Designing a minibinder against a SnoaL-like domain-containing protein

The target is a SnoaL-like domain-containing protein: MPKANLEIIRSTYEGSASSNAKHLAEALSEKVEWTEAEGFPYGGTYIGVEAIMENVFSRLGSEWNDYKASVNMYHEVSGKDVIIAEGMYSGVYKDTGKSFEAEFVHVWQLENGKIVKFKQYVDSHLVREAMKS

The starting binder is: SIEMKVVKKLLKFFKKNNPKAFKHFKGLAKELKEEGKVNKKPLFFVVNAVLAEHNFPLELFKEAFAIIHQIP

Predicted starting complex, target first:
């Protein structure tokens, strides 16, 4: 049986970091449109897995300690292949040693069980405050 | 295959730099091989997760990614 969209999205958040990464890699379409909020440090729209890895995930992995997205609630949009996850980021910026917590919303759009679009909404001020000396 | 050559280089890279990361990546690489998923994109995500979990510095992220980019 093919997995429901909600099950696919849960599997990118709810396991170990390596398990979540593996599931995300499997679920991403080749030309996924990935949007980080404009005010976020790595803000922009990135097309495809290489761009996402090099401009977003590797920056988070190398510049932050314990960077984590914890989902509080999932919403299934009736009649659409859209999942909304809302939750809390946390992490520590390596260069300053400052921690932060910031609310987020992630909007996931799927087609035939593959992620075709992602959009992040986040309180970017709280993130950037951790980066200030 | 080029993919398996890259996995061998990544194993050497992790063994040199962090024994815990080496054991972690070795297990994940075996998993990917058994599932027929030793390809550039799964390797990118798995390697990035291991590097982040074991607190690698940015320069070692760049080194590991250069190895993966040897896959066309």
């Amino acid at each position: 049986m093919p997995k429901a969209n909600l099950e696919i999205i849960r599997s990118t958040y709810e396991g170990s970091a390596s398990s979540n990464a593996k599931h995300l890699a499997e679920a991403l379409s080749e030309k996924v449109e990935w949007t980080e909020a404009e005010g976020f440090p790595y803000g922009g729209t990135y097309i495809g897995v290489e761009a996402i890895m090099e401009n977003v995930f590797s920056r988070l992995g190398s510049e932050w300690n314990d960077y984590k997205a914890s989902v509080n609630m999932y919403h299934e949009v009736s009649g659409k292949d859209v999942i909304i996850a809302e939750g809390m980021y946390s992490g520590v910026y390596k260069d300053t040693g400052k921690s932060f917590e910031a609310e987020f919303v992630h909007v996931w759009q799927l087609e035939n069980g593959k992620i075709v679009k992602f959009k992040q909404y986040v309180d970017s001020h709280l993130v950037r405050e951790a980066m200030k000396s | 295959s080029i993919e398996m050559k890259v996995v061998k280089k990544l194993l050497k890279f992790f063994k040199k730099n962090n024994p815990k990361a080496f054991k972690h990546f070795k297990g994940l690489a075996k998993e990917l091989k058994e599932e027929g998923k030793v390809n550039k994109k799964p390797l990118f995500f798995v390697v990035n997760a291991v590097l982040a979990e074991h607190n690698f510095p940015l320069e070692l992220f760049k080194e590991a990614f250069a190895i993966i980019h040897q896959i066309p």

Every structure and outcome here comes from computer prediction, and none has been confirmed by experiment.

The first step, with the starting binder as the reference, is F61G. Binder Phe61, in helix 4, rests against target Ser58, Gly61 and Ser62. The variant's affinity is estimated to be far lower than the reference's. No reliable bound structure emerges, perhaps because glycine leaves that patch of target helix uncovered.

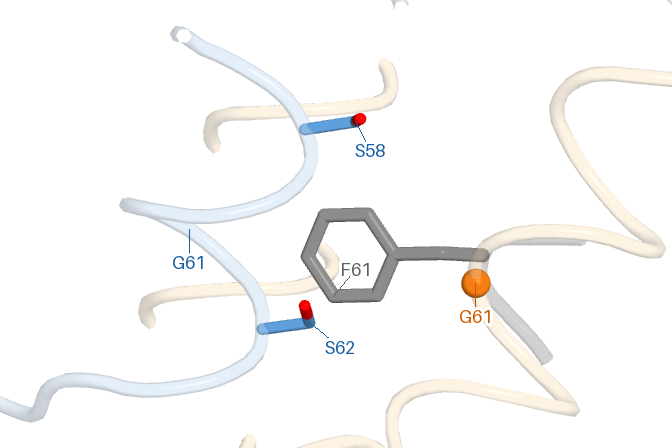
F61G beside target Ser58, Gly61 and Ser62, with the old side chain gray, the new one orange and target residues blue. Each close-up shows one of several predicted models, with close polar atoms joined by dashes; some don't hold up in repeat predictions, and the text doesn't count them.

E35F replaces a helix 2 glutamate that forms a salt bridge with target Lys22 and sits near the like-charged target Glu26. Predicted binding moves downward. Phenylalanine finds no lasting contact, so the lost charge pair is the likely cost.

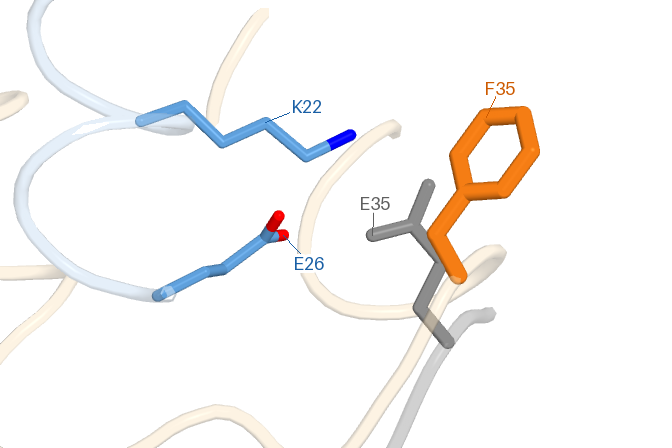
E35F with target Lys22 and Glu26.

F45D changes a helix 3 ring nestled among target Ala21, Leu24, Ala25, Leu28, Val49, Met53 and Phe57. As long as it is included, the binder is expected to fall far short of the reference. The binder can no longer be placed with confidence, probably because a charge is costly to bury in this hydrophobic pocket.

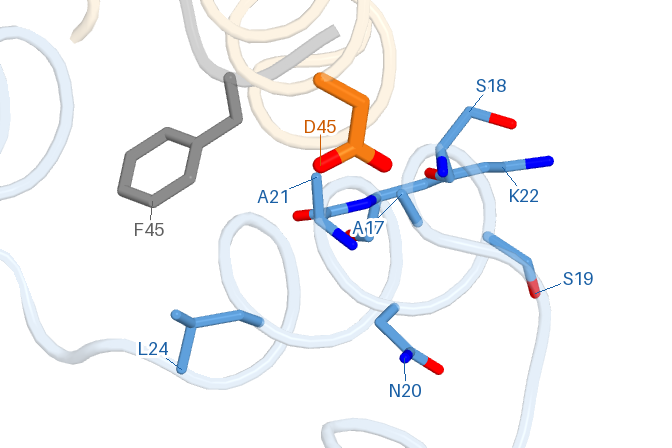
F45D laid onto the earlier design's pose, with nearby target residues including Ala21, Lys22 and Leu24.

F61L returns to the ring lying over target Ser58, Gly61 and Ser62. After this substitution, the binder is predicted to bind much more loosely. Leucine reaches only Ser62, while binder Ala52 loses target Gly61 and binder Leu58 loses target Ser62. Hydrophobicity alone seems insufficient here.

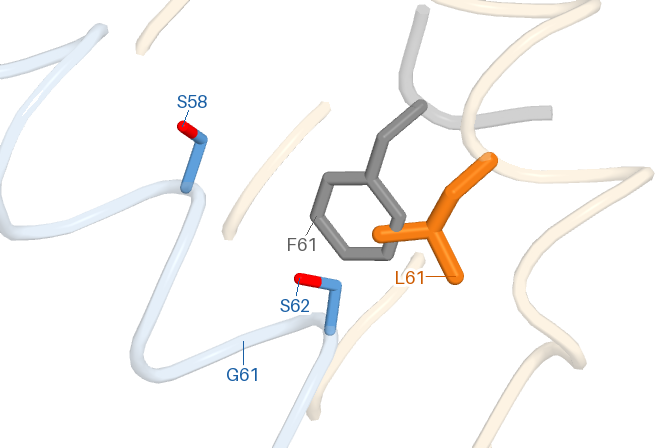
F61L with target Ser58, Gly61 and Ser62.

F45W enlarges the ring that occupies the target's hydrophobic pocket. Here the modelled result is worse binding. Tryptophan keeps the same partners and adds target Ile52, so the contacts don't explain the drop, though the larger ring may fit less comfortably.

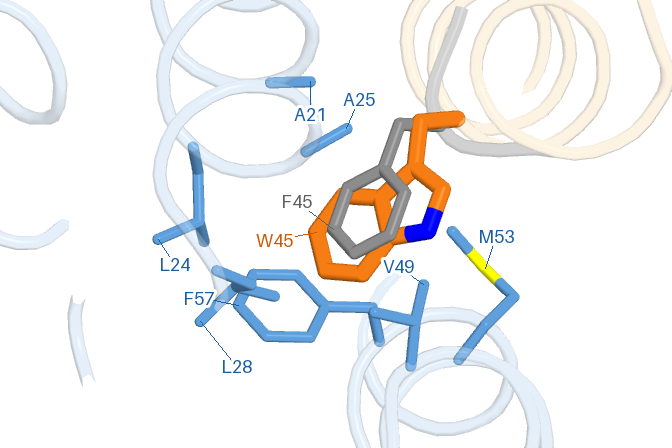
F45W among target Ala21, Leu24, Ala25, Leu28, Val49, Met53 and Phe57.

F61D puts an acid in place of the ring covering target Ser58, Gly61 and Ser62. Carrying it, the binder forms a far weaker predicted interaction than the reference. No dependable binding arrangement appears. A short, charged side chain presumably cannot stand in for a broad, flat one.

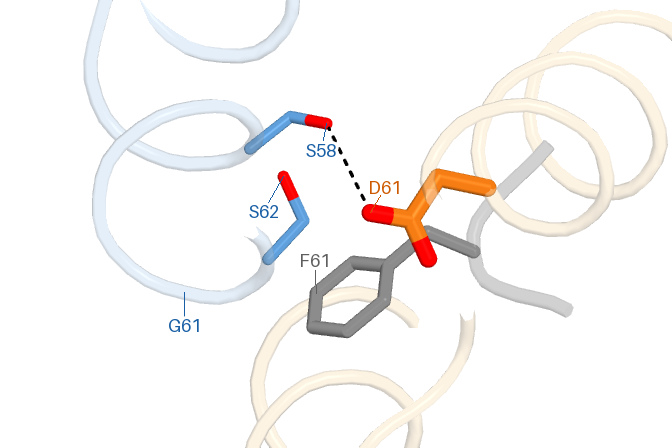
F61D with target Ser58, Gly61 and Ser62.

E35R reverses the charge of the glutamate paired with target Lys22. Its affinity is estimated to be lower than the reference's. Arginine brings positive charge close to that lysine. Together with E35F, this suggests the salt bridge is worth keeping despite target Glu26 nearby.

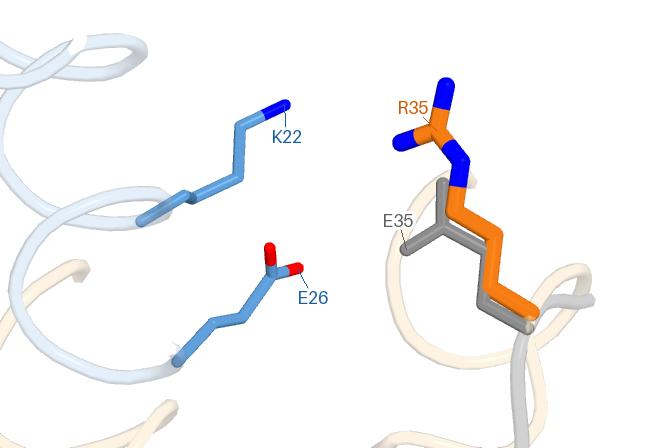
E35R with target Lys22 and Glu26.

N48L swaps a helix 3 asparagine that leans on target Met53 and Phe57. The direction of computed binding is sharply downward. Leucine touches both residues too, but binder Ala52 loses target Gly61. The amide's polarity or shape may help seat the helix.

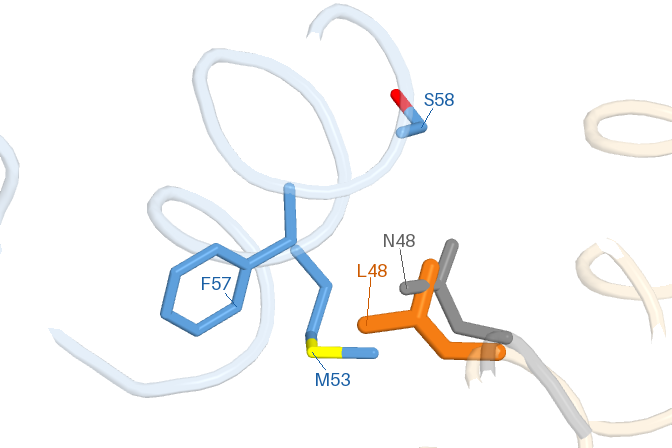
N48L with target Met53, Phe57 and Ser58.

N55D alters a loop residue that only grazes target Asn65 and Lys94. With it included, the binder is expected to track the reference closely. Aspartate makes a salt bridge with Lys94, which may be too exposed to water to add much. The starting binder remains the reference.

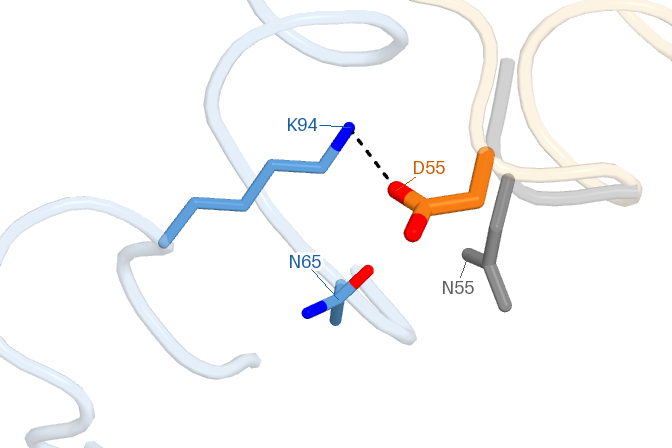
N55D with target Asn65 and Lys94.

F44L trims a helix 3 side chain that presses against target Met53. After this step, the binder is predicted to bind much more tightly, and it becomes the reference. Leucine only brushes target Glu50 and Met53, so contacts don't account for the gain. Possibly the ring was crowding the interface.

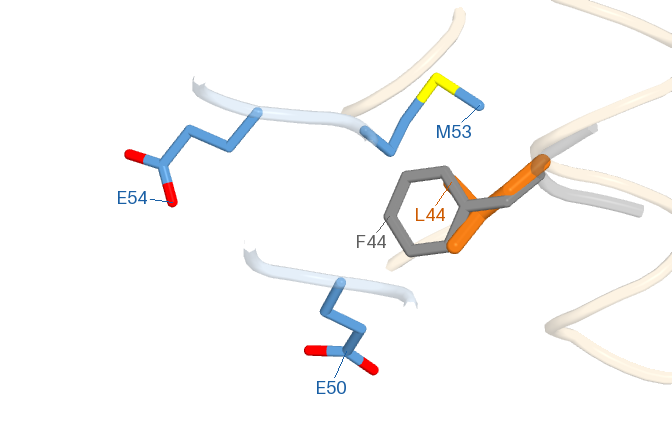
F44L with target Glu50, Met53 and Glu54.

L58K replaces a helix 4 leucine touching target Ser62. The prediction is that this variant binds better, so it is carried forward. Lysine keeps Ser62 and also reaches target Glu63. A polar side chain probably suits this polar surface better than leucine does.

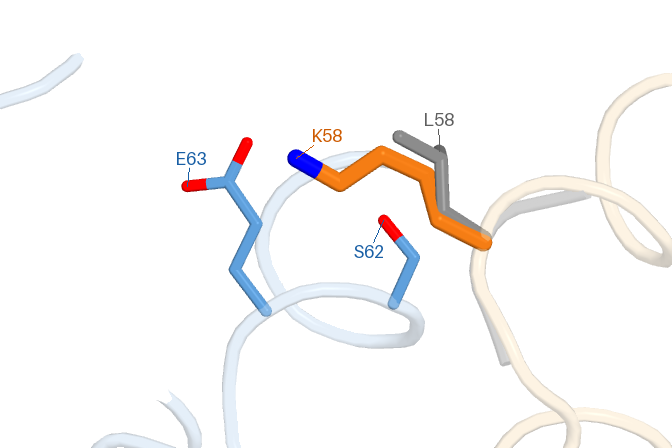
L58K with target Ser62 and Glu63.

F22Y adds a hydroxyl to a helix 2 ring with no consistent target contact. Carrying it, the binder forms a modelled interaction that matches the reference's. Tyrosine stays clear of the target too, which likely explains the tie, and it is not kept.

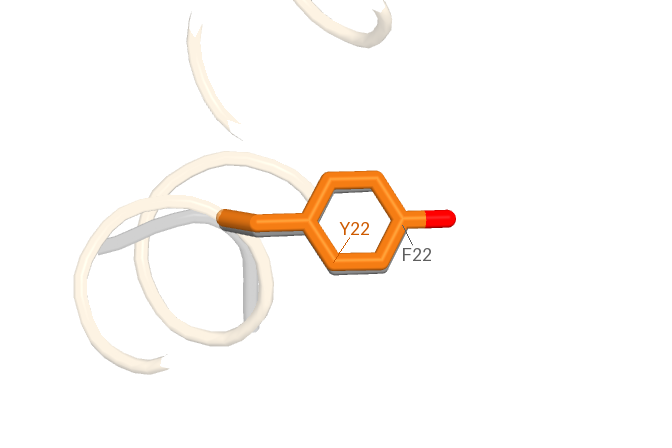
F22Y, with no target residue close enough to draw.

F61T replaces the ring that, in the current reference, lies on target Gly61 and Ser62. Estimated affinity is lower than the reference's. Threonine makes no stable contact, binder Lys58 loses target Ser62, and the backbone hydrogen bond between binder Phe56 and target Lys94 disappears. Again, the ring appears to hold its neighbors in place.

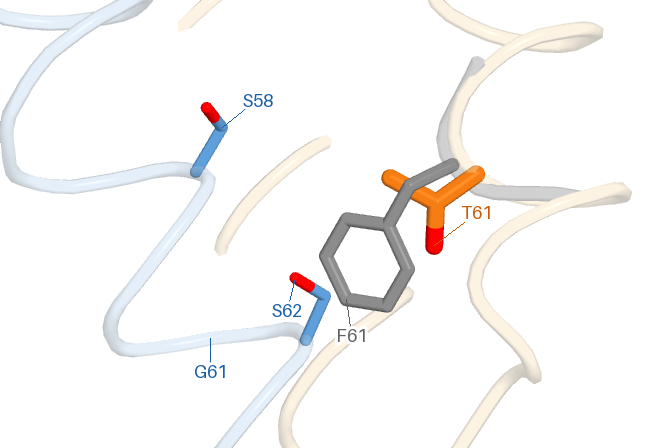
F61T with target Ser58, Gly61 and Ser62.

P42I changes a helix 3 proline that just skims target Ala25. Predicted binding moves upward, making this the new reference. Isoleucine settles against target Glu26 and binder Ala49 gains target Ala17, although binder Lys37 now approaches the like-charged target Lys22. Added packing or a more regular helix could explain the benefit.

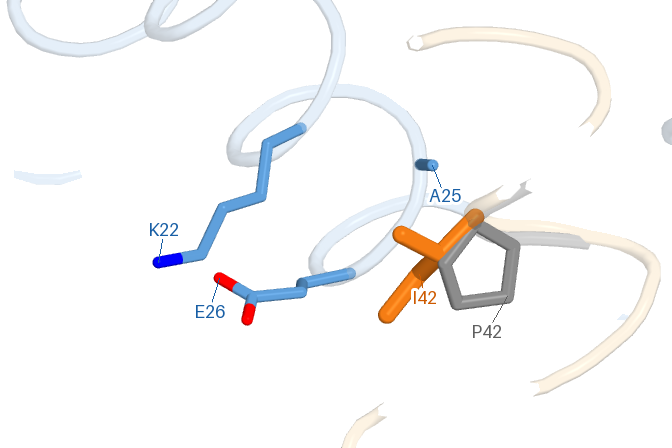
P42I with target Lys22, Ala25 and Glu26.

L32Y swaps a helix 2 leucine lying along target Lys22. With tyrosine in place, the binder is expected to stay level with the reference. The Lys22 contact persists, while binder Ala49 loses target Ser18. Either side chain seems able to cover the lysine, and leucine stays.

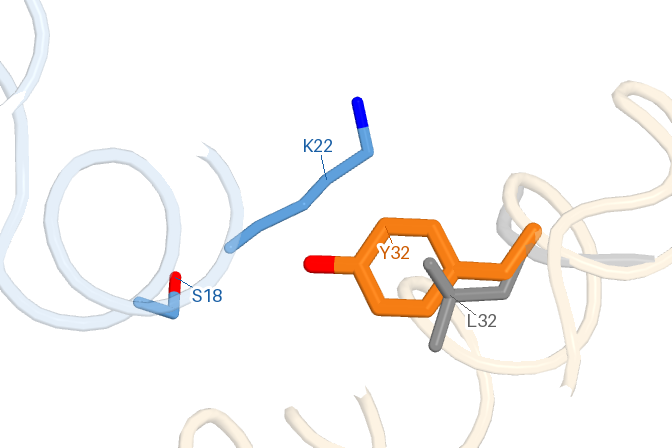
L32Y with target Ser18 and Lys22.

K58N shortens the side chain that meets target Ser62 and Glu63. Afterward, the binder is predicted to bind as before, and the reference is unchanged. Asparagine touches only Ser62, suggesting that neither the positive charge nor the Glu63 contact is essential.

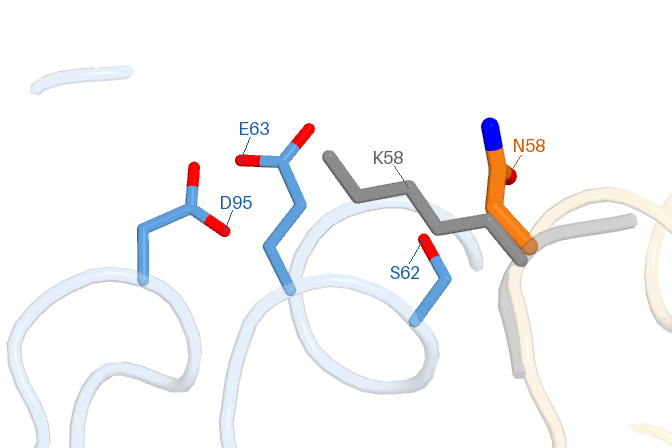
K58N with target Ser62, Glu63 and Asp95.

K58H replaces the same lysine beside target Ser62 and Glu63. This variant is computed to bind about the same, so lysine stays. Histidine forms a hydrogen bond with Ser62, and binder Lys41 gains a salt bridge with target Glu30. The position appears to accept varied polar residues.

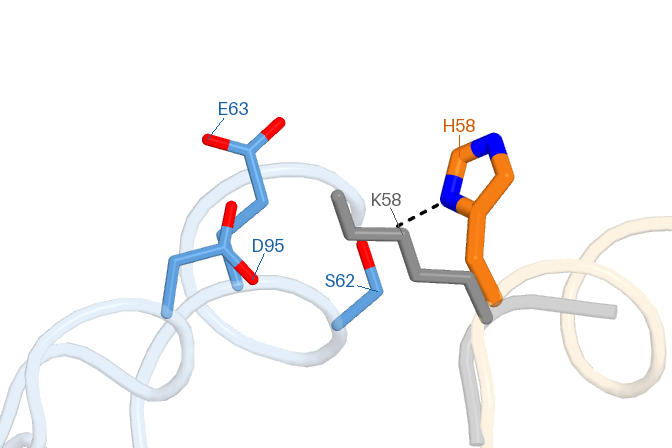
K58H with target Ser62, Glu63 and Asp95.

F65E exchanges a helix 4 ring resting on target Met53 and Ser58 for an acid. Carrying it, the binder forms a predicted interaction on a par with the reference's, and the substitution is not kept. Glutamate forms a hydrogen bond with Ser58, binder Asn48 gains packing against target Phe57, and binder Ala52 loses target Gly61. These changes may roughly cancel.

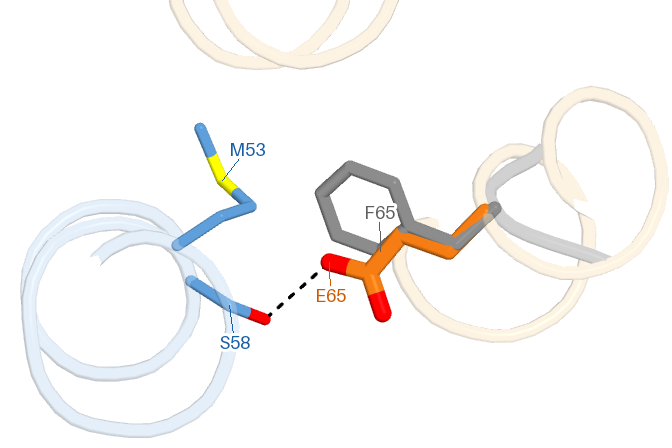
F65E with target Met53 and Ser58.

The best design of the series carries P42I, F44L and L58K. It has a confidently modelled interface and is predicted to bind far better than the start.

Its sequence is: SIEMKVVKKLLKFFKKNNPKAFKHFKGLAKELKEEGKVNKKILLFVVNAVLAEHNFPKELFKEAFAIIHQIP

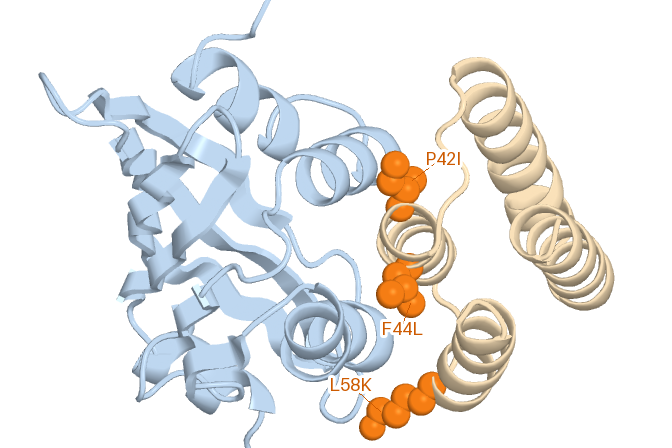
The final complex, with the target pale blue, the binder pale orange and side chains that differ from the start as orange spheres.

The predictions favor a binder anchored by two phenylalanines. Binder Phe45 fills the hydrophobic pocket around target Leu24, Leu28, Val49, Met53 and Phe57, where tryptophan fares worse and aspartate far worse. Binder Phe61 covers target Gly61 and Ser62, and every smaller replacement tried loses ground, whether nonpolar, polar or charged. The predictions also favor keeping binder Asn48, which in the final model forms a hydrogen bond with the backbone of target Phe57, something a leucine side chain cannot do. Opposite target Lys22, they prefer binder Glu35 to an aromatic or positive residue.

Around that core, the preferred binder residues are leucine over phenylalanine at position 44, isoleucine over proline at 42, and a polar side chain at 58. Binder positions 22, 32, 55 and 65 tolerate the substitutions tried. Avoid judging a substitution by its new contacts alone: on this target, an added salt bridge can leave predicted binding unchanged, and the largest predicted gain comes from a smaller side chain.